Mutating a minibinder against an Aliiroseovarius crassostreae protein

The binder covers a surface made mostly of strands, where aromatic and aliphatic side chains lie among arginines, lysines and asparagines. This surface belongs to the NADH:ubiquinone oxidoreductase intermediate-associated protein 30 domain-containing protein of Aliiroseovarius crassostreae. All structures and binding outcomes here are computer predictions, not measurements.

Target sequence: MKSGIRLERSSPLLISAFTQARNSPAFTEKRTQSINGRTENKTTTYLNALMPTVLKNDRGTFEFAYGQDLSSKIKALRRGPLTTALTLLVNGKQTNTGRFTLTFIQESSVKIGQCRYKTWVVKAEHFLNGRGTNPFVQHYSPELGISLGAIKLDADGTPLTSVEFDRISTVK

Starting design, a helical minibinder of 84 residues: MRKSLREILEELGADAFEALFDAYADEGFDDAERLFREFKREARRRGVELPPGYSVDDFLIDIALEFDSPDAFWELRRRLRRRR

A model of the two together, with the target as the first chain:
């Protein structure tokens, strides 16, 4: 993943700034959004573009602990789904266990500004025993090492929301 | 088969959702117990059944998972307003 990438949607405002940890494929996203004229911030850490680990905002800290880091296997995703054990921790306390699954759907592309980026359309499911699931369809960029957009699905697989960006730039 | 928070909010209807959305927008979840009490009061008032043993922790987790961004709240708000 190229360090220092910024993705923007101008309306309604959404800014995602991605920075890579030193000597690691892991990275951090700082996301800024507006709600009712107020700015909200969320920090998410990732093992890779498809595996968020810690999500922190003003409401709490939510952690996905994976049985294994699938980063080295993502290139083989085209050959079949990847899965691993999943544990949810909320403010440090284990609340649920389940399974995380990545499923390759197709190759595609997304346009941001005047540039077109090759992507893999990948379904990411955080299944938690005793809870419904809200899978995401990610527009993963193998070149950039980040997701360039997403579609959130309900438990039945029906699209709920989508995130698309209209500007990409470097950070610092 | 556990009813999702989104399904519960759809059953509550537009007026209840607007009241809860306004409370969320003003305070966030700094007073999660108060917001959860308001949520339960609205559900009781409208005869909408909550999952057995549904706690404030379940409420916060469901928000974090199902309403991970303001976009999700805005989408549901629009849907409910069209049903009025």
């Amino acid at each position: 993943m190229k360090s220092g990438i910024r993705l923007e949607r101008s309306s309604p405002l959404l800014i995602s700034a991605f920075t890579q940890a030193r000597n690691s494929p892991a990275f951090t996203e700082k996301r800024t959004q507006s709600i009712n004229g107020r700015t909200e911030n969320k920090t998410t850490t990732y093992l890779n573009a498809l595996m968020p680990t810690v999500l922190k905002n003003d409401r709490g800290t939510f952690e996905f602990a994976y049985g294994q880091d699938l980063s080295s296997k993502i290139k083989a995703l085209r050959r079949g789904p990847l899965t691993t054990a999943l544990t949810l921790l909320v403010n440090g306390k284990q609340t649920n266990t389940g399974r995380f699954t990545l499923t390759f759907i197709q190759e595609s592309s997304v346009k941001i500004g005047q540039c077109r980026y090759k992507t893999w359309v990948v379904k990411a499911e955080h299944f938690l025993n005793g809870r419904g699931t809200n899978p995401f369809v990610q527009h993963y960029s193998p070149e950039l090492g980040i997701s360039l957009g997403a579609i959130k699905l309900d438990a039945d697989g029906t699209p709920l929301t989508s995130v698309e960006f209209d500007r990409i730039s470097t950070v610092k | 088969m556990r009813k999702s928070l989104r399904e519960i909010l759809e059953e509550l209807g537009a007026d209840a959702f607007e009241a809860l959305f306004d409370a969320y927008a003003d305070e966030g979840f700094d007073d999660a117990e108060r917001l959860f009490r308001e949520f339960k009061r609205e559900a009781r008032r409208r005869g909408v059944e909550l999952p057995p043993g549904y706690s404030v922790d379940d409420f916060l987790i469901d928000i974090a998972l199902e309403f991970d961004s303001p976009d999700a709240f805005w989408e549901l708000r629009r849907r409910l307003r069209r049903r009025r």

At the start, binder helix 2 lies against target I35 and N36, helix 4 against target F62, F64 and R131, and helix 5 against target P12 and L160. Each round mutates the incumbent, the best design so far.

Round 1. D71E+E75A is predicted to weaken binding greatly. In the incumbent, D71 forms a salt bridge with target R9, and E75 rests on target L160 and T161. The variant cannot be placed reliably on the target. A longer acid may misalign the bridge and alanine may give up packing, but the effects cannot be separated. The starting design stays.

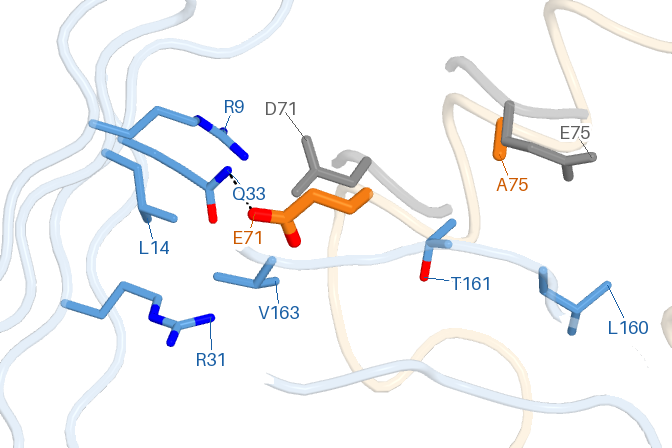
D71E+E75A near target R9, L160 and T161, with old side chains gray, new ones orange and target residues blue. Throughout, dashed lines are the polar contacts of just the one model drawn; the discussion ignores those that don't recur across predictions.

Round 2. With E27N+F67K, predicted binding suffers badly. Binder E27, in a loop, only grazes target R38, and F67, in helix 4, only grazes target K152. The variant has no dependable pose, and such faint contacts do not explain the loss. Neither mutation is kept.

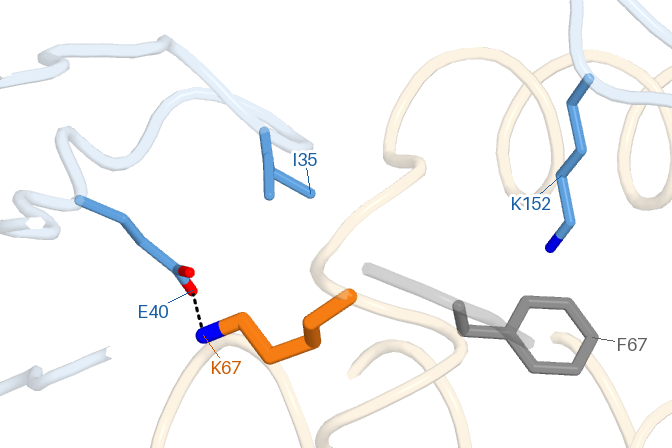
F67K with target I35, E40 and K152.

Round 3. A25V+E27V probably improves binding, as modelled. In helix 2, V25 packs against target N36 as alanine did, but loses a backbone hydrogen bond to target R38. Loop position 27 still just brushes that arginine. The contacts offer no clear reason for the gain, and neither valine can be credited alone. This variant becomes the incumbent.

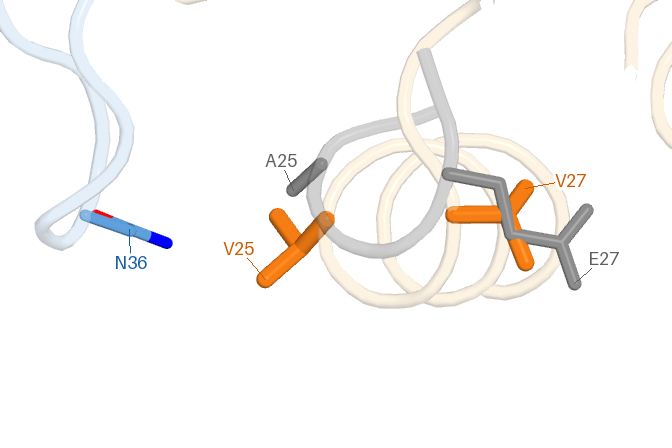
A25V+E27V with target N36.

Round 4. D26N+F67H+A72S likely makes the binder far looser than the incumbent, by prediction. The original residues, in helices 2, 4 and 5, make only glancing contact with target R38, K152 and T161, respectively. No trustworthy complex emerges for the variant, so the cause remains open. All three mutations are dropped.

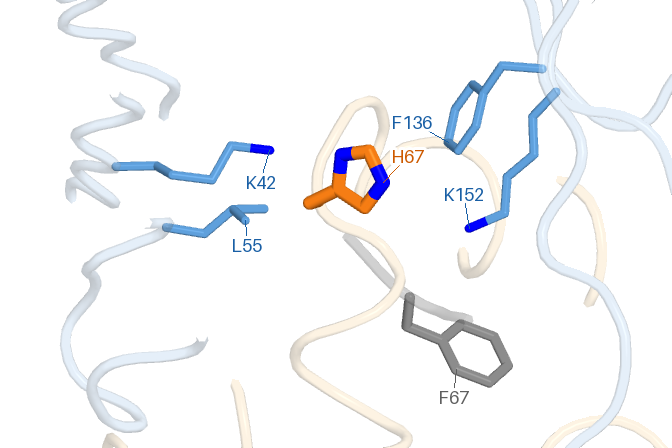
F67H, laid onto the earlier design's pose, with target K42, L55, F136 and K152.

Round 5. D62M+I63V+S69A is expected to weaken binding sharply. In the incumbent's helix 4, D62 pairs with target R131 and I63 leans on target R59, while loop residue S69 skims target Q33. The variant's placement is uncertain. Methionine cannot form a salt bridge and valine offers less packing surface, either of which may contribute. The incumbent stands.

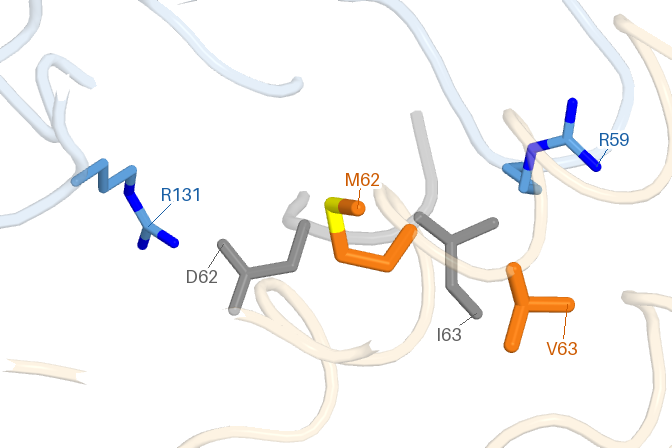
D62M+I63V, laid onto the earlier design's pose, with target R59 and R131.

Round 6. As for V27E+G28S+F67H, computed binding suffers heavily. Binder loop residues V27 and G28 scarcely reach target R38, and F67 scarcely reaches target K152. The variant finds no convincing pose. It undoes part of round 3, replaces a flexible glycine and again removes F67, so there are several suspects. Nothing carries forward.

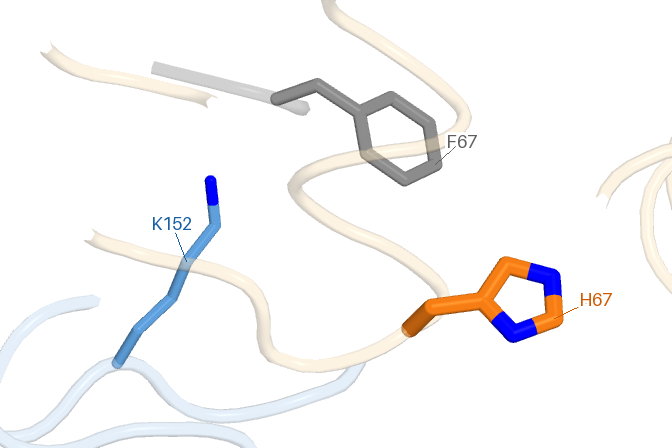
F67H, laid onto the earlier design's pose, with target K152.

Round 7. D58E+E66G probably impairs binding severely, according to the prediction. In helix 4, binder D58 forms a salt bridge with target R131, and E66 has a backbone hydrogen bond to target K152. The new contacts cannot be read with confidence. Glycine may destabilize the helix, or the longer acid may fit the arginine less well. Both are discarded.

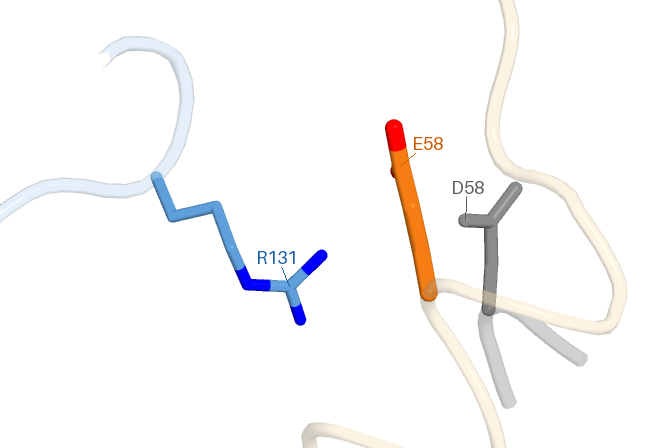
Binder D58E with target R131.

Round 8. F29Y+A32M+S69F likely gives a tighter binder than the incumbent in the model. Where S69 hardly met target Q33, F69 reaches from its loop onto target A150, I151, K152, T161, S162 and V163. In helix 3, Y29 keeps the packing on target R59, adds packing and a hydrogen bond with target N91, and bonds backbone to backbone with target D58. M32 also settles on target R59, where alanine had no steady partner.

Covering strand surface with a ring and flanking the arginine plausibly outweigh the packing that helix 2 loses on target I35 and N36, though the credit is shared. All three mutations enter the incumbent.

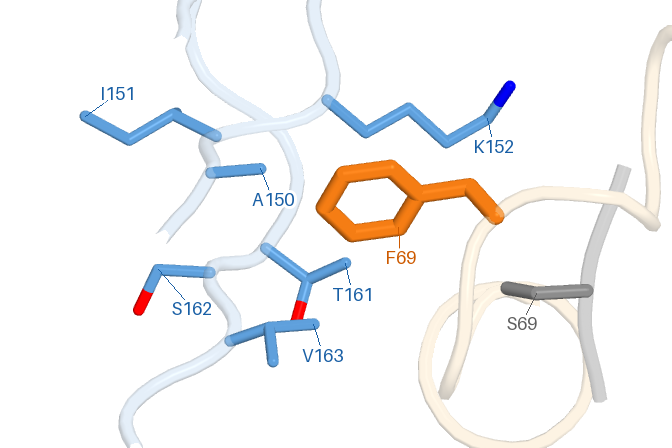
S69F, with the old binder laid onto the new pose, beside target A150, I151, K152, T161, S162 and V163.

Round 9. F67G+D68Q is predicted to weaken binding greatly. In helix 4, D68 has a salt bridge to target K42 and a backbone hydrogen bond to target R31; Q68 instead lies on target F64 and bonds to target N134. F67 has no steady target contact, and G67 merely brushes target K42. The ring may therefore support the binder's own structure. The incumbent is unchanged.

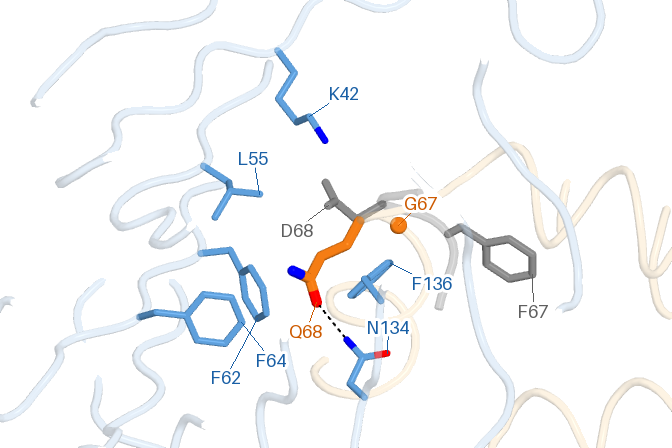
F67G+D68Q with target K42, F64, N134 and F136.

Round 10. With Y29H+E75M, modelled binding suffers badly. H29 retains target D58 and R59 but loses target N91, perhaps because the smaller ring falls short. In helix 5, M75 keeps target L160 but leaves T161. Binder E66 also loses its hold on target K152. Either mutation could be responsible, and neither is kept.

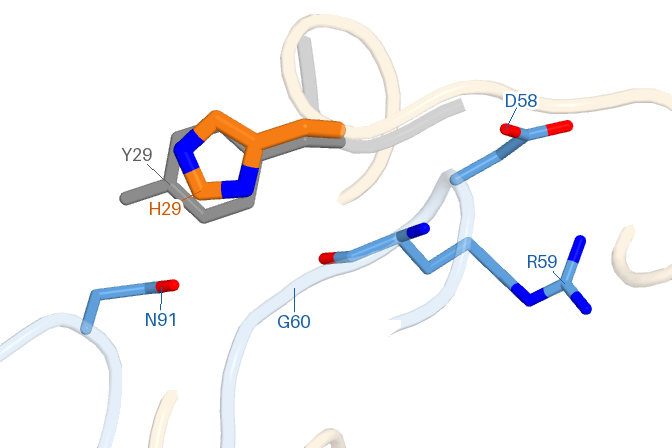
Y29H with target D58, R59, G60 and N91.

Round 11. R41A+D68Q probably makes little difference to predicted binding. Binder position 41, in helix 3, has no lasting target contact before or after. Q68 gives up the salt bridge to target K42 but has backbone hydrogen bonds with target R31 and K42 and packs against target F136. The bridge appears dispensable, which points toward F67G as the larger problem in round 9. The incumbent stays.

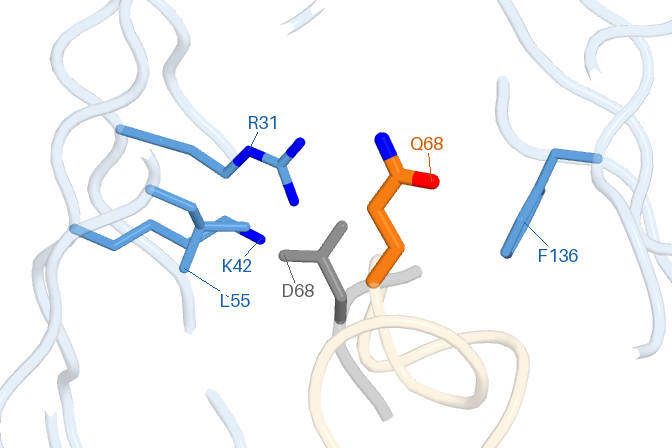
D68Q with target R31, K42, L55 and F136.

Round 12. V27A+L65N+D71Y is expected to make the binder much looser than the incumbent. A27 keeps the backbone hydrogen bond to target R59. In helix 4, N65 bonds to target N134 and K152, replacing a leucine that lightly touched these and target F64 and L128. Y71 trades the salt bridge with target R9 for a hydrogen bond and packing. The new bonds may not repay a lost charge pair and a polar group beside nonpolar surface. The variant is set aside.

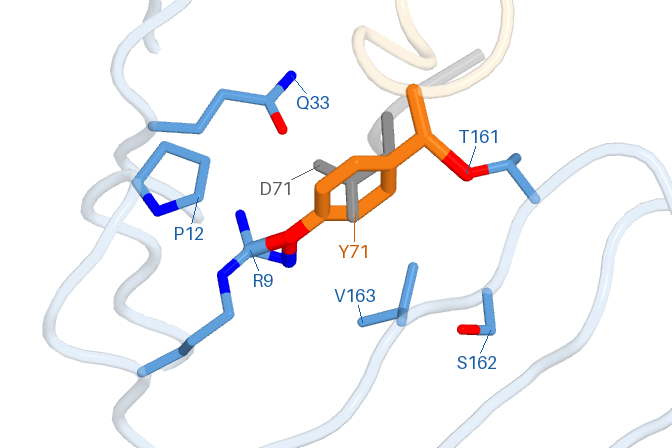
D71Y with target R9, T161 and S162.

Round 13. E66V+D68E has essentially no effect on computed binding. V66 loses the salt bridge and backbone hydrogen bond to target K152. The pose shifts, and position 68 leaves target R31 and K42 to bond with target Q33 and N57 and pair with target R59, close to the like charge of target E40. Gains and losses seem to cancel, and the incumbent remains.

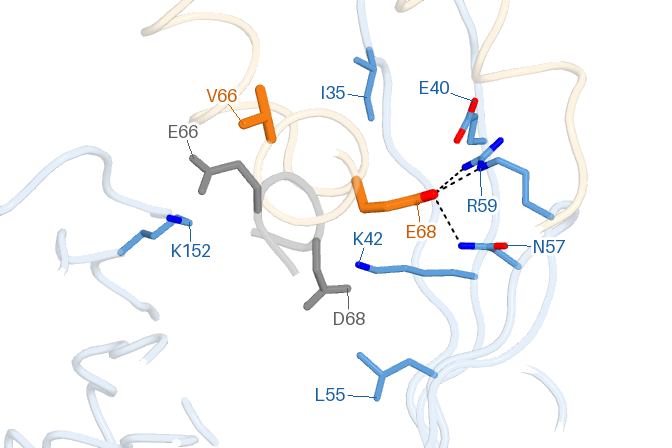
E66V+D68E with target E40, K42, N57, R59 and K152.

Round 14. In the case of Y29I+D58E+F69Y, predicted binding suffers. I29 holds target R59 but loses target N91 and the backbone bond with target D58. Binder E58 keeps the salt bridge to target R131 without the backbone bond. Y69 gains target F136 but leaves target A150, I151, S162 and V163, so its hydroxyl may suit that patch poorly. No single cause is isolated, and none of the mutations is adopted.

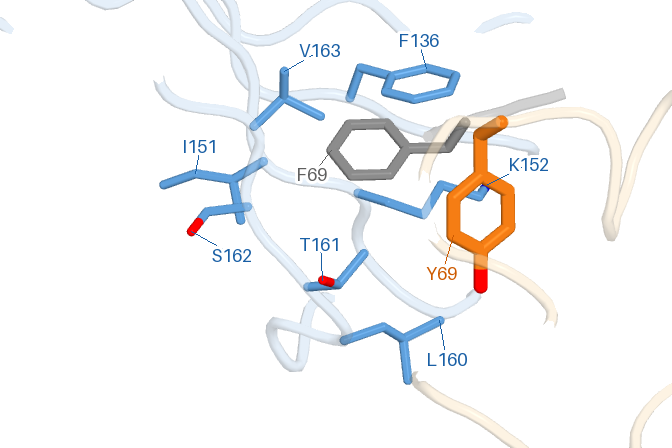
F69Y with target F136, I151, K152, T161 and V163.

Round 15. A64L+W74T probably leaves modelled binding about the same. In helix 4, L64 sits on target F62 just as alanine did. In helix 5, T74 loses the tryptophan's packing on target I35 and N36, while binder L65 gains packing on target F64 and L128. The tryptophan is either dispensable or compensated for here. The incumbent is retained.

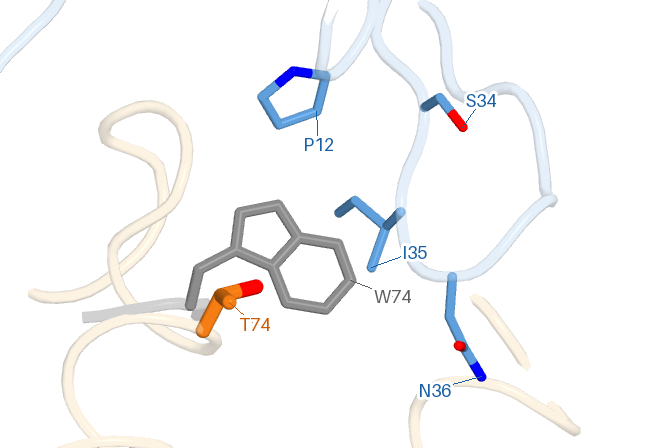
W74T with target P12, S34, I35 and N36.

Round 16. F21L+I61F likely makes the binder tighter than the incumbent, as computed. In helix 4, I61 contacts target L88, V90, T95 and R131; F61 keeps L88 and R131 and exchanges the others for target F62, F64 and L128. In helix 2, position 21 moves from target I35 to N36, and binder D57 elsewhere gains a salt bridge to target K93. A ring plausibly fits the aromatic and leucine cluster better, although F21L may contribute. Both join the incumbent.

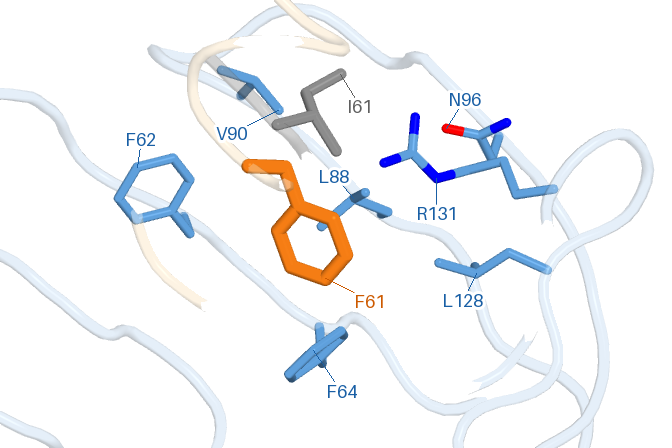
I61F with target F62, F64, L88, L128 and R131.

Round 17. V27E+Y29F+F69G is predicted to weaken binding greatly. E27 loses the backbone hydrogen bond to target R59. F29 still packs on that arginine but loses target N91 and the backbone bond with target D58. G69 abandons the ring's whole patch, including target F136, I151 and V163, and only skims target Q33. Uncovering that patch is a plausible cause, though not an isolated one. The incumbent holds.

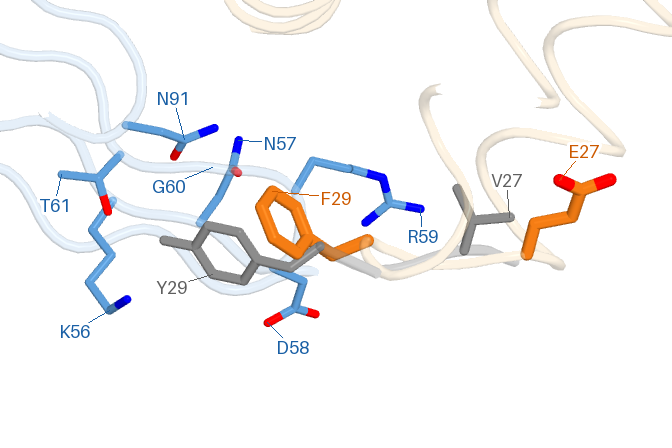
V27E+Y29F with target N57, D58, R59 and N91.

The best design is the round 16 variant, carrying F21L+A25V+E27V+F29Y+A32M+I61F+S69F. It is predicted to bind far better than the starting design, and its interface is modelled with confidence.

Final sequence: MRKSLREILEELGADAFEALLDAYVDVGYDDMERLFREFKREARRRGVELPPGYSVDDFLFDIALEFDFPDAFWELRRRLRRRR

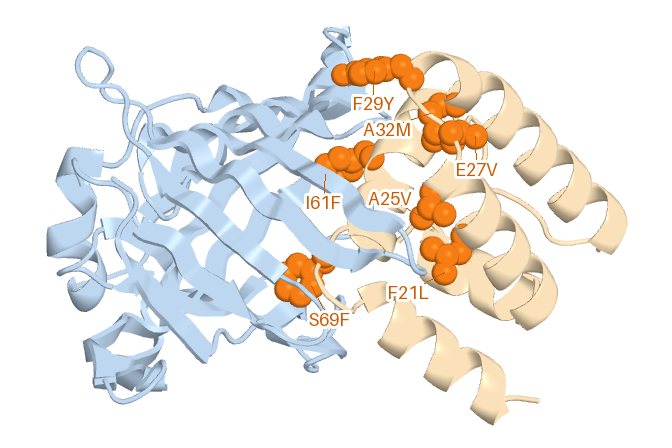
The whole final complex, with the target pale blue, the binder pale orange and side chains that differ from the start as orange spheres.

The predictions favor aromatic side chains at three binder positions, each introduced alongside other mutations. Phenylalanine at 61 meets the target cluster of F62, F64, L88 and L128. Phenylalanine at 69 covers the target strands around F136, I151 and V163. Tyrosine at 29 spans target R59 and N91, with binder Y24, V27 and M32 also gathered at that arginine. Around these, the favored design sets L21 and V25 against target I35, N36 and R38, and matches target cations with aspartates: binder D58 and D62 to R131, D71 to R9, D57 to K93 and D26 to R38.

Some changes at binder positions 41, 64, 66, 68 and 74 are tolerated without predicted gain. The predictions disfavor combinations that replace binder Y29, F69 or E75, alter the aspartates facing target R131 and R9, or put glycine into helix 4. They also favor keeping binder F67: it has little contact with the target, yet every variant that replaces it fares far worse.